Scientist: The target is a nucleotidyltransferase domain-containing protein from Desulfovibrionales, possibly just one domain of it: MDTQEALALARDYVYRVKQILDYDSAYLFGSYAAGHQDQYSDVDIGIIVSETDENYLNLMKNLYRIRRELDVRIEPHLYIQGHDPLDFAEYVVKSGIRL

The starting binder is a nanobody, numbered sequentially along its chain: DVQLVESGGGLVQAGGSLRLSCAASGFTFSDEEMYWGRQAPGKGREWVSGIPPSGRITAYASSVKGRFTISRDNAKNTLYLQMNNLKPEDTALYYCVKQNSDVPISSASEDSFFYWGQGTQVTVSS

In silico complex, binder last:
């Protein structure tokens, strides 16, 4: 799977996520975004959210459910603004492709 | 009950190395984002490093980047911090920290969103 195929998959994934989570932004990052993927690489998708009434475990369960329904190569990463003390999201925003 | 038990601290000479461990219980370790924090004498708590459940994307405070390495073993419910090229300014009580994923994000204060362990002392001599 090349980067363009990974982008198409990632866009489908975050469209489905948007139905259950009003996230601020989403990115394809990691090896597919950098163009050095292999056949075993995950499709790393970063989702940035600042405010929701849901808790983290429920959000992750839903993100993994949607992953299972679409493609198990997807690896979702959830970043909470305001509770991201080491700014994990900065790497994703700088190196990723906005979805 | 959530328990975070840090170990591996001690007295070490500058330039030396230590490996900290945190044994976790009372929650599903593999679901939680984990951190190391520290508190030097007379200073406030500061964040040192963080690692997501997958272990793939790690973060570090600028003061320790390149010297410290965070890792996790989800099968053993254990968090690690490998500390190399230690400096006297690294002297601190080092804490294992977990995110409290059961707390609603919009209503969480900083104190309710993170659970801090008891700490293990690291002392770096000149």
């Amino acid at each position: 799977m090349d980067t363009q195929e990974a982008l198409a998959l990632a866009r489908d994934y975050v469209y489905r996520v948007k139905q259950i989570l009003d996230y601020d932004s989403a990115y394809l990052f990691g090896s597919y975004a950098a163009g050095h993927q292999d056949q075993y690489s995950d499709v790393d998708i970063g989702i940035i959210v600042s405010e929701t009434d849901e808790n983290y475990l429920n959000l992750m369960k839903n993100l993994y459910r949607i992953r299972r329904e679409l493609d198990v190569r997807i690896e979702p990463h959830l970043y909470i603004q305001g509770h991201d003390p080491l700014d994990f999201a900065e790497y994703v925003v700088k190196s990723g492709i906005r979805l | 009950d959530v328990q975070l038990v840090e170990s591996g601290g001690g007295l070490v000479q500058a330039g030396g190395s230590l490996r900290l461990s945190c044994a976790a219980s009372g929650f599903t370790f593999s679901d939680e984002e984990m951190y190391w924090g520290r508190q030097a004498p007379g200073k406030g708590r500061e964040w040192v490093s963080g690692i997501p459940p997958s272990g793939r994307i790690t973060a570090y405070a600028s003061s320790v980047k390149g010297r410290f390495t965070i890792s996790r073993d989800n099968a053993k419910n254990t968090l690690y911090l490998q500390m190399n090229n230690l400096k006297p300014e690294d002297t601190a009580l080092y804490y294992c920290v977990k995110q409290n994923s059961d707390v609603p994000i919009s209503s969480a204060s900083e104190d309710s969103f993170f659970y801090w362990g008891q700490g293990t002392q690291v002392t770096v001599s000149s």

Which part of the target are we discussing?

Colleague: The site includes helix residues Y56, L57 and Y91, strand residues D44, H77 and I80, and loop residues F29, D42, S50 through N55, H83 through L86, and F88. Every structure and binding effect here is a computational prediction, not a measurement. The starting nanobody has no reliably modelled position on the target.

Scientist: What happens with Y35W in the binder's CDR1 and E110D in CDR3?

Colleague: Without a reliable pose, neither original residue has known partners. Predicted affinity falls. The larger ring and shorter acid leave the placement uncertain, so contacts cannot explain the loss.

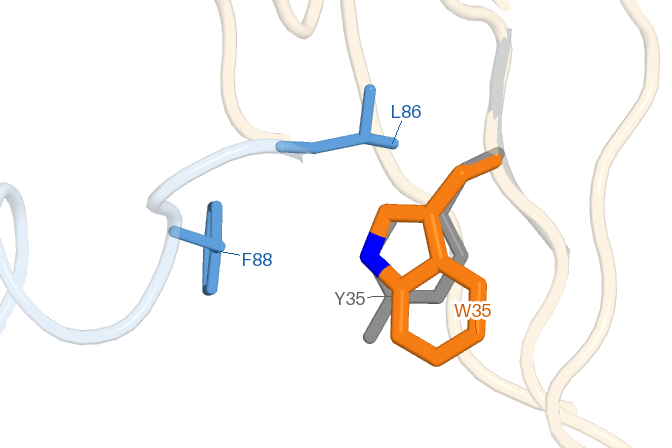
Binder Y35W near target L86 and F88, with the old side chain gray, the new one orange and target residues blue. Each close-up shows one of several predicted models, with close polar atoms joined by dashes; a bond that most other predictions lack is treated as absent in the text.

Scientist: What about D102W and S106Q, both in CDR3?

Colleague: These small polar residues have no established contacts in the starting design. The variant is predicted to bind more weakly, and it too lacks a dependable pose.

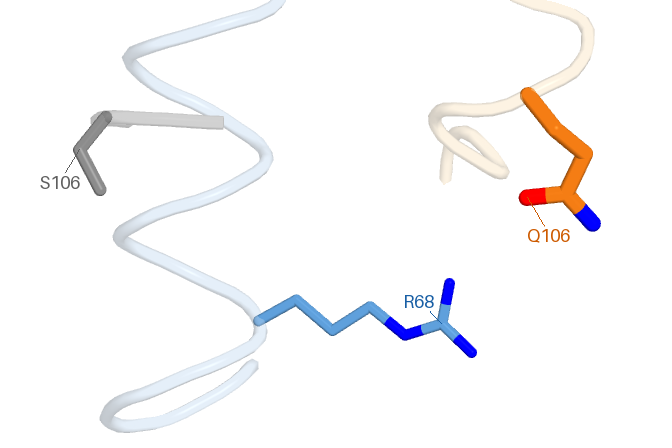
Binder S106Q near target R68, with the old binder laid onto the new pose.

Scientist: And two tyrosines in that loop, S101Y and I105Y?

Colleague: What the serine and isoleucine touch is unknown at this stage. Predicted affinity falls here too. Tyrosine can both pack and hydrogen bond, but no convincing interface emerges.

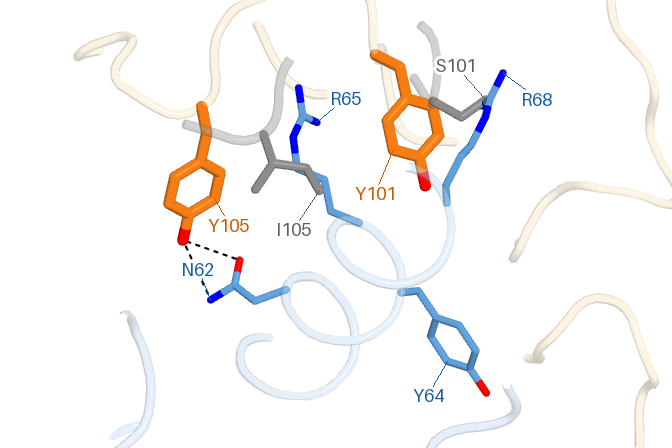
Binder I105Y and S101Y near target N62, Y64, R65 and R68, with the old binder laid onto the new pose.

Scientist: Suppose S101Y is paired with F113Y.

Colleague: Neither old residue can be placed against the target. This pair is also predicted to bind more weakly than the start, with a pose too uncertain to suggest why.

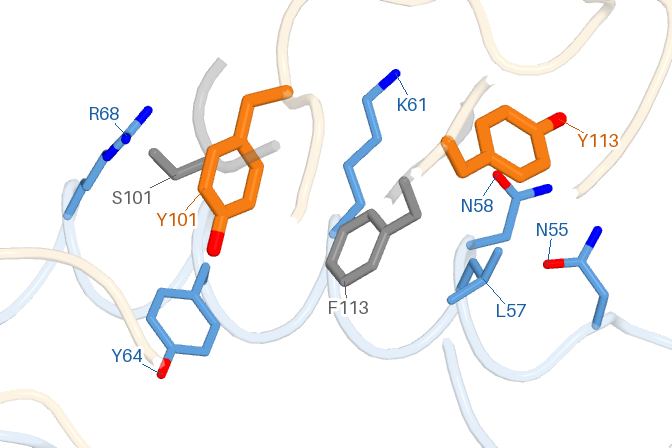
Binder S101Y and F113Y near target N55, L57, N58, K61, Y64 and R68, with the old binder laid onto the new pose.

Scientist: What does I57Y do in CDR2?

Colleague: The isoleucine has no assignable contacts. Predicted affinity rises, making this the best design so far, and the model now settles on a pose. The tyrosine lies against target F29, D44, H77 and Y91 and hydrogen bonds to D44. It probably suits this patch by offering a ring to the aromatic residues and a hydroxyl to the acid.

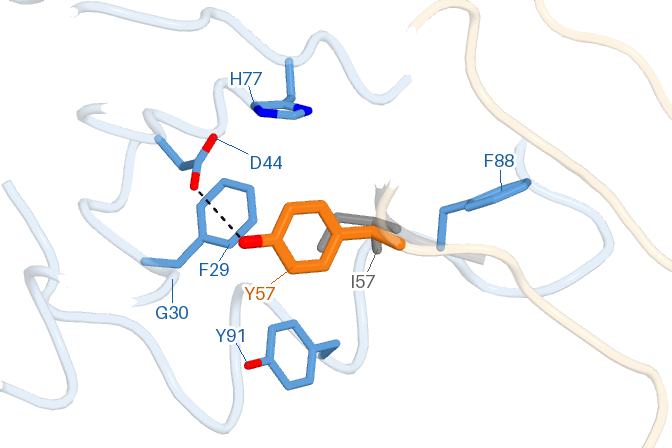
Binder I57Y with target F29, G30, D44, H77, F88 and Y91.

Scientist: Keeping that tyrosine, what about I105Y and A108N in CDR3?

Colleague: Binder I105 rests on target T52 and I80 and makes a backbone hydrogen bond with target E54. Binder A108 just grazes target H83. Predicted affinity falls sharply, and the pose becomes unreliable. The larger side chains may crowd this loop off the target, though either substitution could be responsible.

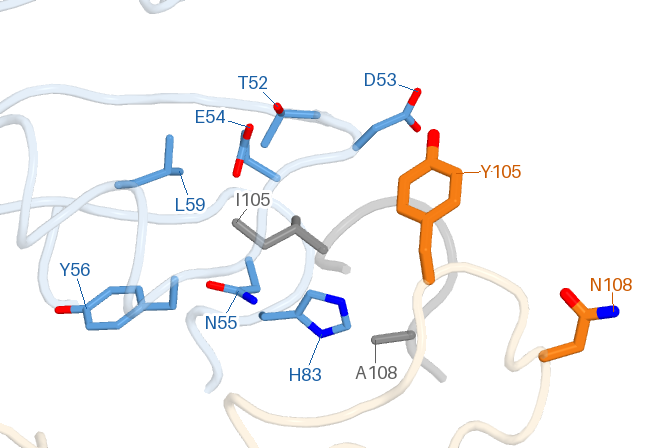
Binder I105Y and A108N laid onto the earlier pose, near target T52 through Y56, L59 and H83.

Scientist: How does S101V fare?

Colleague: Binder S101 sits against target Y56 and L57, its backbone hydrogen bonded to theirs. The variant is predicted to bind more weakly. Valine keeps those contacts, so they don't explain the result. A branched side chain may fit poorly where two backbones come so close.

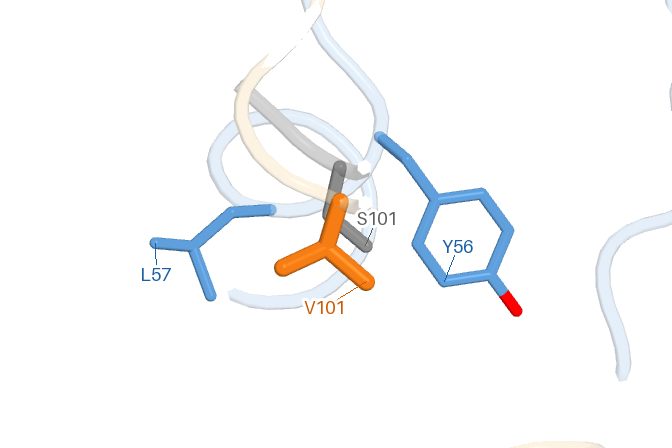
Binder S101V with target Y56 and L57.

Scientist: And E33I in CDR1?

Colleague: Binder E33 lies on target F88. Predicted affinity rises substantially, and this becomes the best design so far. Isoleucine keeps F88 and adds target Y56. The likely gain comes from replacing a charge, which is costly to bury, with a hydrocarbon that packs against both rings.

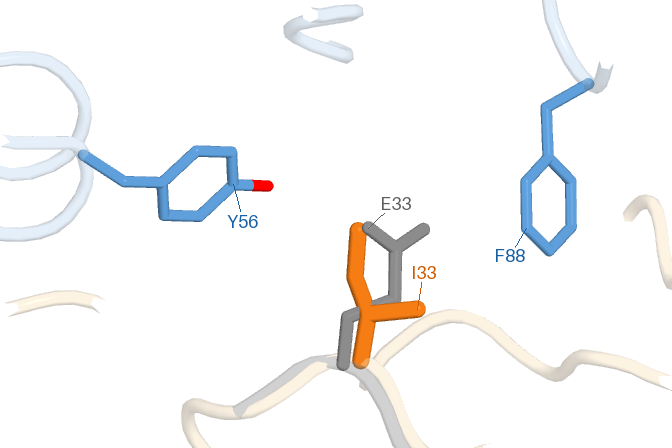
Binder E33I with target Y56 and F88.

Scientist: With I33 and Y57 in the binder, what does D102S do?

Colleague: Binder D102 only brushes target N55. Predicted affinity is essentially unchanged, so the aspartate stays. The serine hydrogen bonds to N55 through its backbone, an interaction that needs no particular side chain.

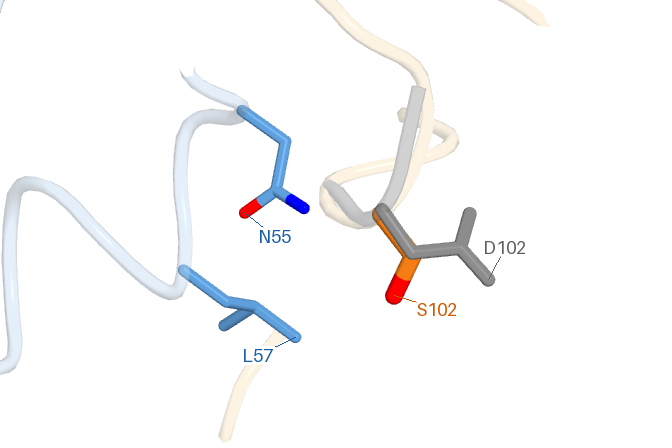
Binder D102S with target N55 and L57.

Scientist: What if I33L comes together with Y57I?

Colleague: Binder I33 contacts target Y56 and F88, while binder Y57 contacts target F29, D44, H77 and Y91. The variant is predicted to bind much more weakly. Leucine loses Y56, and the restored isoleucine keeps only F29 and Y91, giving up the hydrogen bond to D44. Binder A59 gains contact with target L86, evidently too little to compensate. Losing the tyrosine probably matters, given its earlier effect, but leucine's share is unknown.

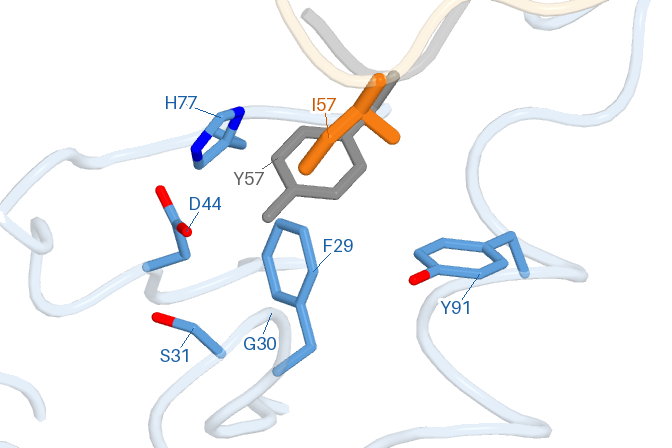
Binder Y57I with target F29, G30, S31, D44, H77 and Y91.

Scientist: How about S101R with F113L?

Colleague: Binder S101 pairs with the backbone of target Y56 and L57, and binder F113 leans on target H83. There is a large fall in predicted affinity, and no trustworthy pose remains. Arginine may be too bulky for that close approach, or leucine may be a poor substitute for the ring.

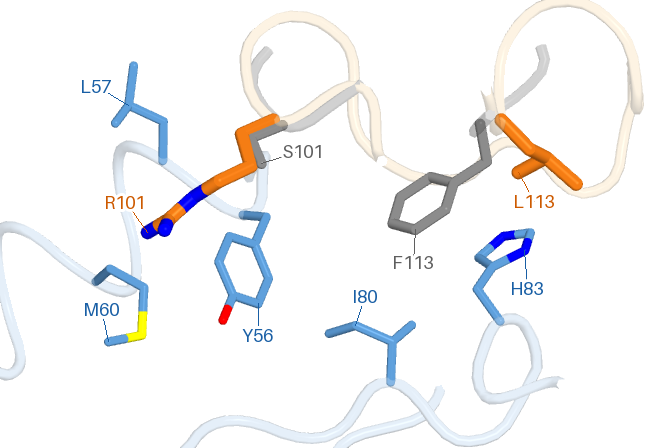
Binder S101R and F113L laid onto the earlier pose, near target Y56, L57, M60, I80 and H83.

Scientist: What about S109T and F114Y in CDR3?

Colleague: Binder S109 hardly reaches target H83, and binder F114 packs against target H83 and P85. This variant is predicted to bind more tightly and becomes the best design so far. Threonine stays marginal, while tyrosine keeps P85 and hydrogen bonds to the backbone of H83. That bond is a plausible reason, although neither substitution is tested alone.

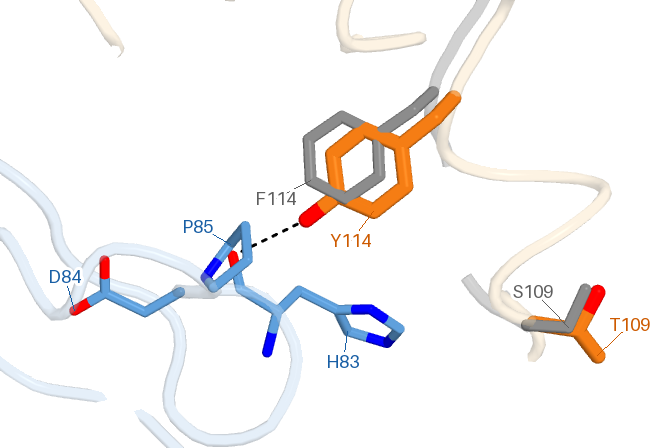
Binder F114Y and S109T with target H83, D84 and P85.

Scientist: How does S101V behave with those two carried forward?

Colleague: The serine still lies against target Y56 and L57, backbone to backbone. Predicted affinity falls again. Valine preserves the local contacts, but binder Y35 loses target P85, hinting that the extra bulk shifts the nanobody.

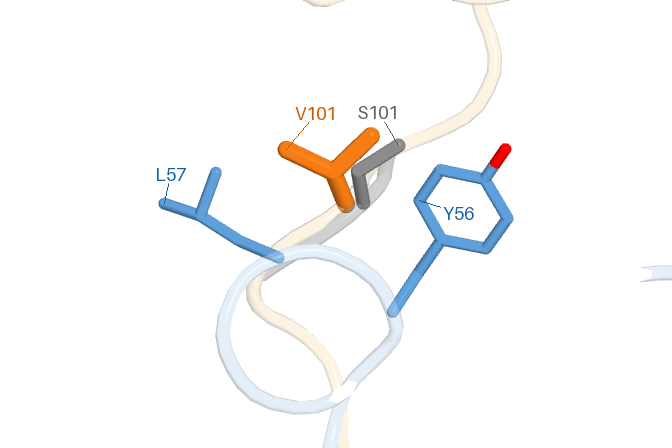
Binder S101V with target Y56 and L57.

Scientist: And G50M in CDR2?

Colleague: Binder G50 makes only glancing contact with target L86 and F88. With methionine, the design is predicted to bind more weakly. The new side chain packs against F88, binder Y57 gains F88 too, and binder A59 gains L86. However, three CDR1 contacts disappear: binder D31 with target L57, binder I33 with target F88, and binder Y35 with target L86. Methionine seems to displace useful packing.

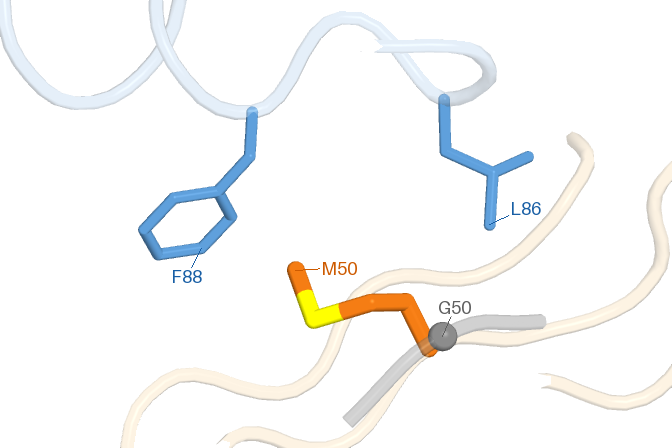
Binder G50M with target L86 and F88.

Scientist: What happens with I33V and V103I?

Colleague: Binder I33 packs against target Y56 and F88, and binder V103 skims target N55 and Y56. Predicted affinity rises, giving a new best design so far. Valine keeps both rings, while I103 remains peripheral, now also brushing target E54. Binder A59 gains target L86, and the backbones of binder D102 and A108 hydrogen bond to target N55 and H83, respectively. The interface may seat more snugly, but the credit cannot be divided between the substitutions.

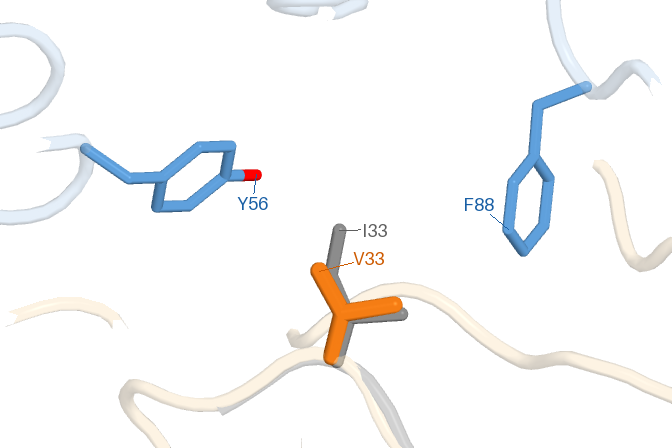
Binder I33V with target Y56 and F88.

Scientist: From there, what does Y57E do?

Colleague: Binder Y57 contacts target F29, H77 and Y91 and hydrogen bonds to target D44. Predicted affinity falls. Glutamate instead hydrogen bonds to target H77 and Y79 and touches Y79 and F88, while binder V33 loses F88. Those bonds apparently cannot replace the ring's packing, and an acid is probably unwelcome near D44.

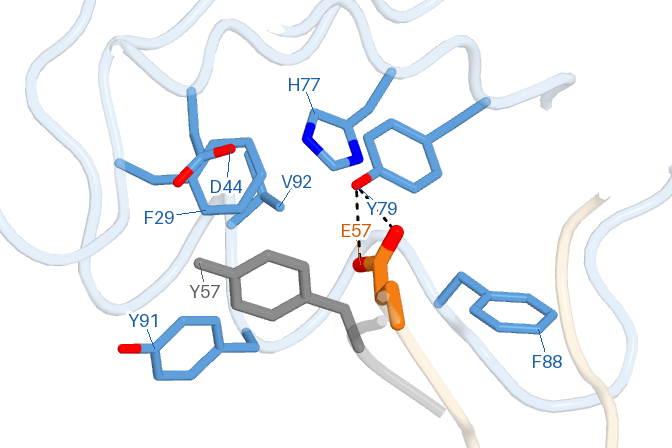
Binder Y57E with target F29, D44, H77, Y79, F88, Y91 and V92.

Scientist: What about Y35F with D102P?

Colleague: Binder Y35 lies across target P85, L86 and F88, and the backbone of binder D102 bonds to target N55. The pair is predicted to bind far more weakly, with no dependable pose. Proline lacks a backbone NH and restricts the loop's shape, so it could disrupt the neighbouring hydrogen bonds. The missing tyrosine hydroxyl may also contribute.

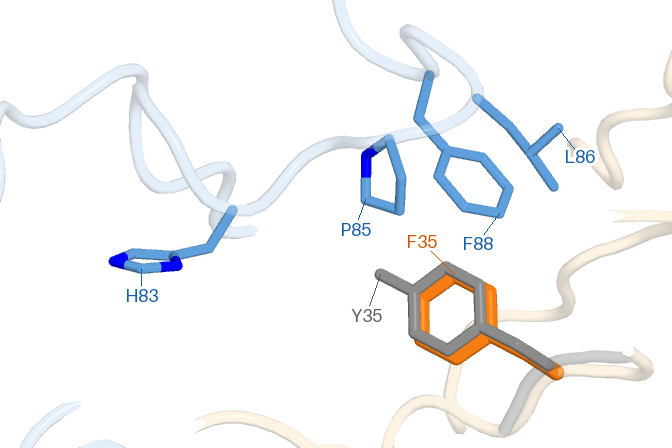
Binder Y35F with target H83, P85, L86 and F88.

Scientist: And D31S in CDR1 with T58Y in CDR2?

Colleague: Binder D31 rests on target L57, while binder T58 scarcely meets target F88. Predicted affinity falls. Serine only grazes target Y56 and L57, and tyrosine gets no better hold on F88. Binder A59 also loses target L86, and binder A108 loses its bond to target H83. Together the substitutions appear to loosen the fit.

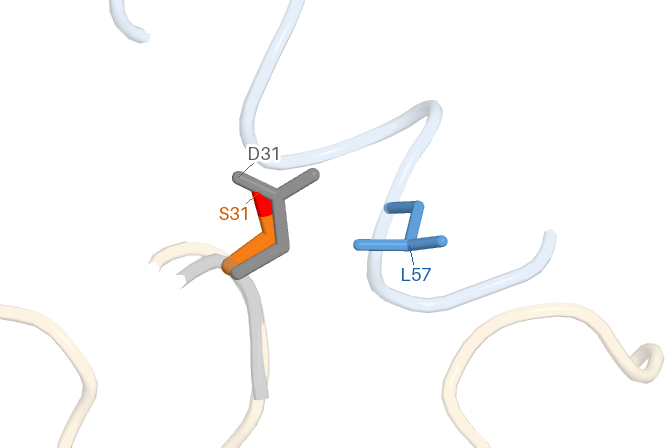
Binder D31S with target L57.

Scientist: How does D102S fare in the current background?

Colleague: Binder D102 now has a backbone hydrogen bond to target N55. Predicted affinity stays about level, and the substitution is not kept. Serine preserves the bond, and binder S101 gains contact with target L57. The backbone seems to matter more here than the charge.

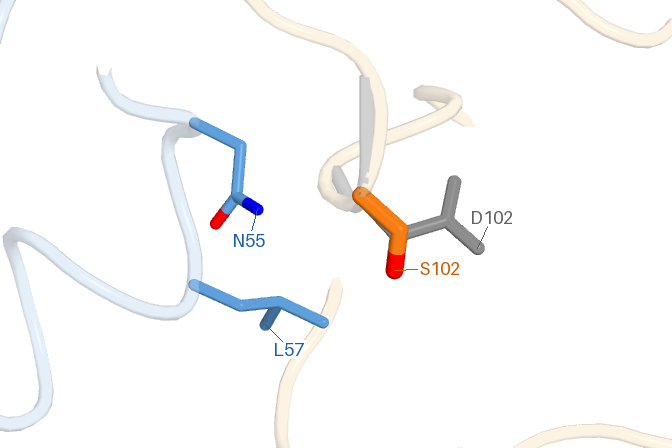
Binder D102S with target N55 and L57.

Scientist: Which design is best overall?

Colleague: The one carrying E33V, I57Y, V103I, S109T and F114Y. It has a confidently modelled interface and is predicted to bind much more tightly than the start: DVQLVESGGGLVQAGGSLRLSCAASGFTFSDEVMYWGRQAPGKGREWVSGIPPSGRYTAYASSVKGRFTISRDNAKNTLYLQMNNLKPEDTALYYCVKQNSDIPISSATEDSFYYWGQGTQVTVSS

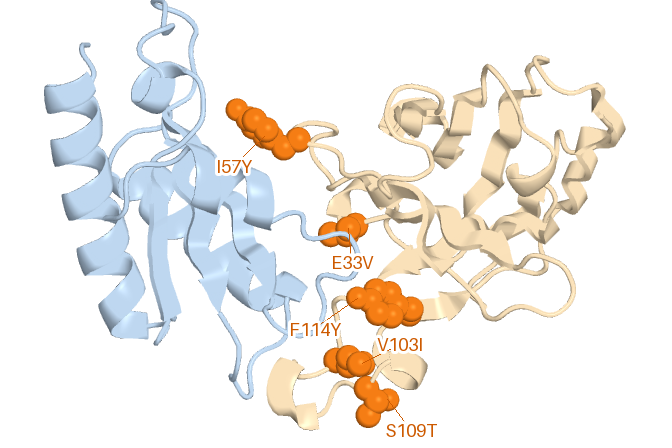
The final complex, with the target pale blue, the binder pale orange and side chains that differ from the start as orange spheres.

Scientist: So what does this target want from a binder?

Colleague: The predictions favor tyrosine at binder position 57, packing among target F29, H77 and Y91 and bonding to D44. Beside it, binder R56 forms salt bridges with target D42 and D44, though it is never varied. At binder position 33 they favor a branched hydrophobic residue, valine or isoleucine, against target Y56 and F88. Binder Y35 and framework W47 cover target P85 and L86.

In CDR3, the favored designs use the backbones of binder S101, D102, I105 and S106 to hydrogen bond along target T52 to L57. Binder I105 and F113 pack against target I80, and Y114 bonds to the backbone of target H83. Binder position 102 accepts aspartate or serine.

The predictions argue against glutamate at binder positions 33 and 57, and against enlarging G50 or S101. Proline at 102 and extra bulk at 105 or 108 are also suspect, though that evidence comes only from paired substitutions.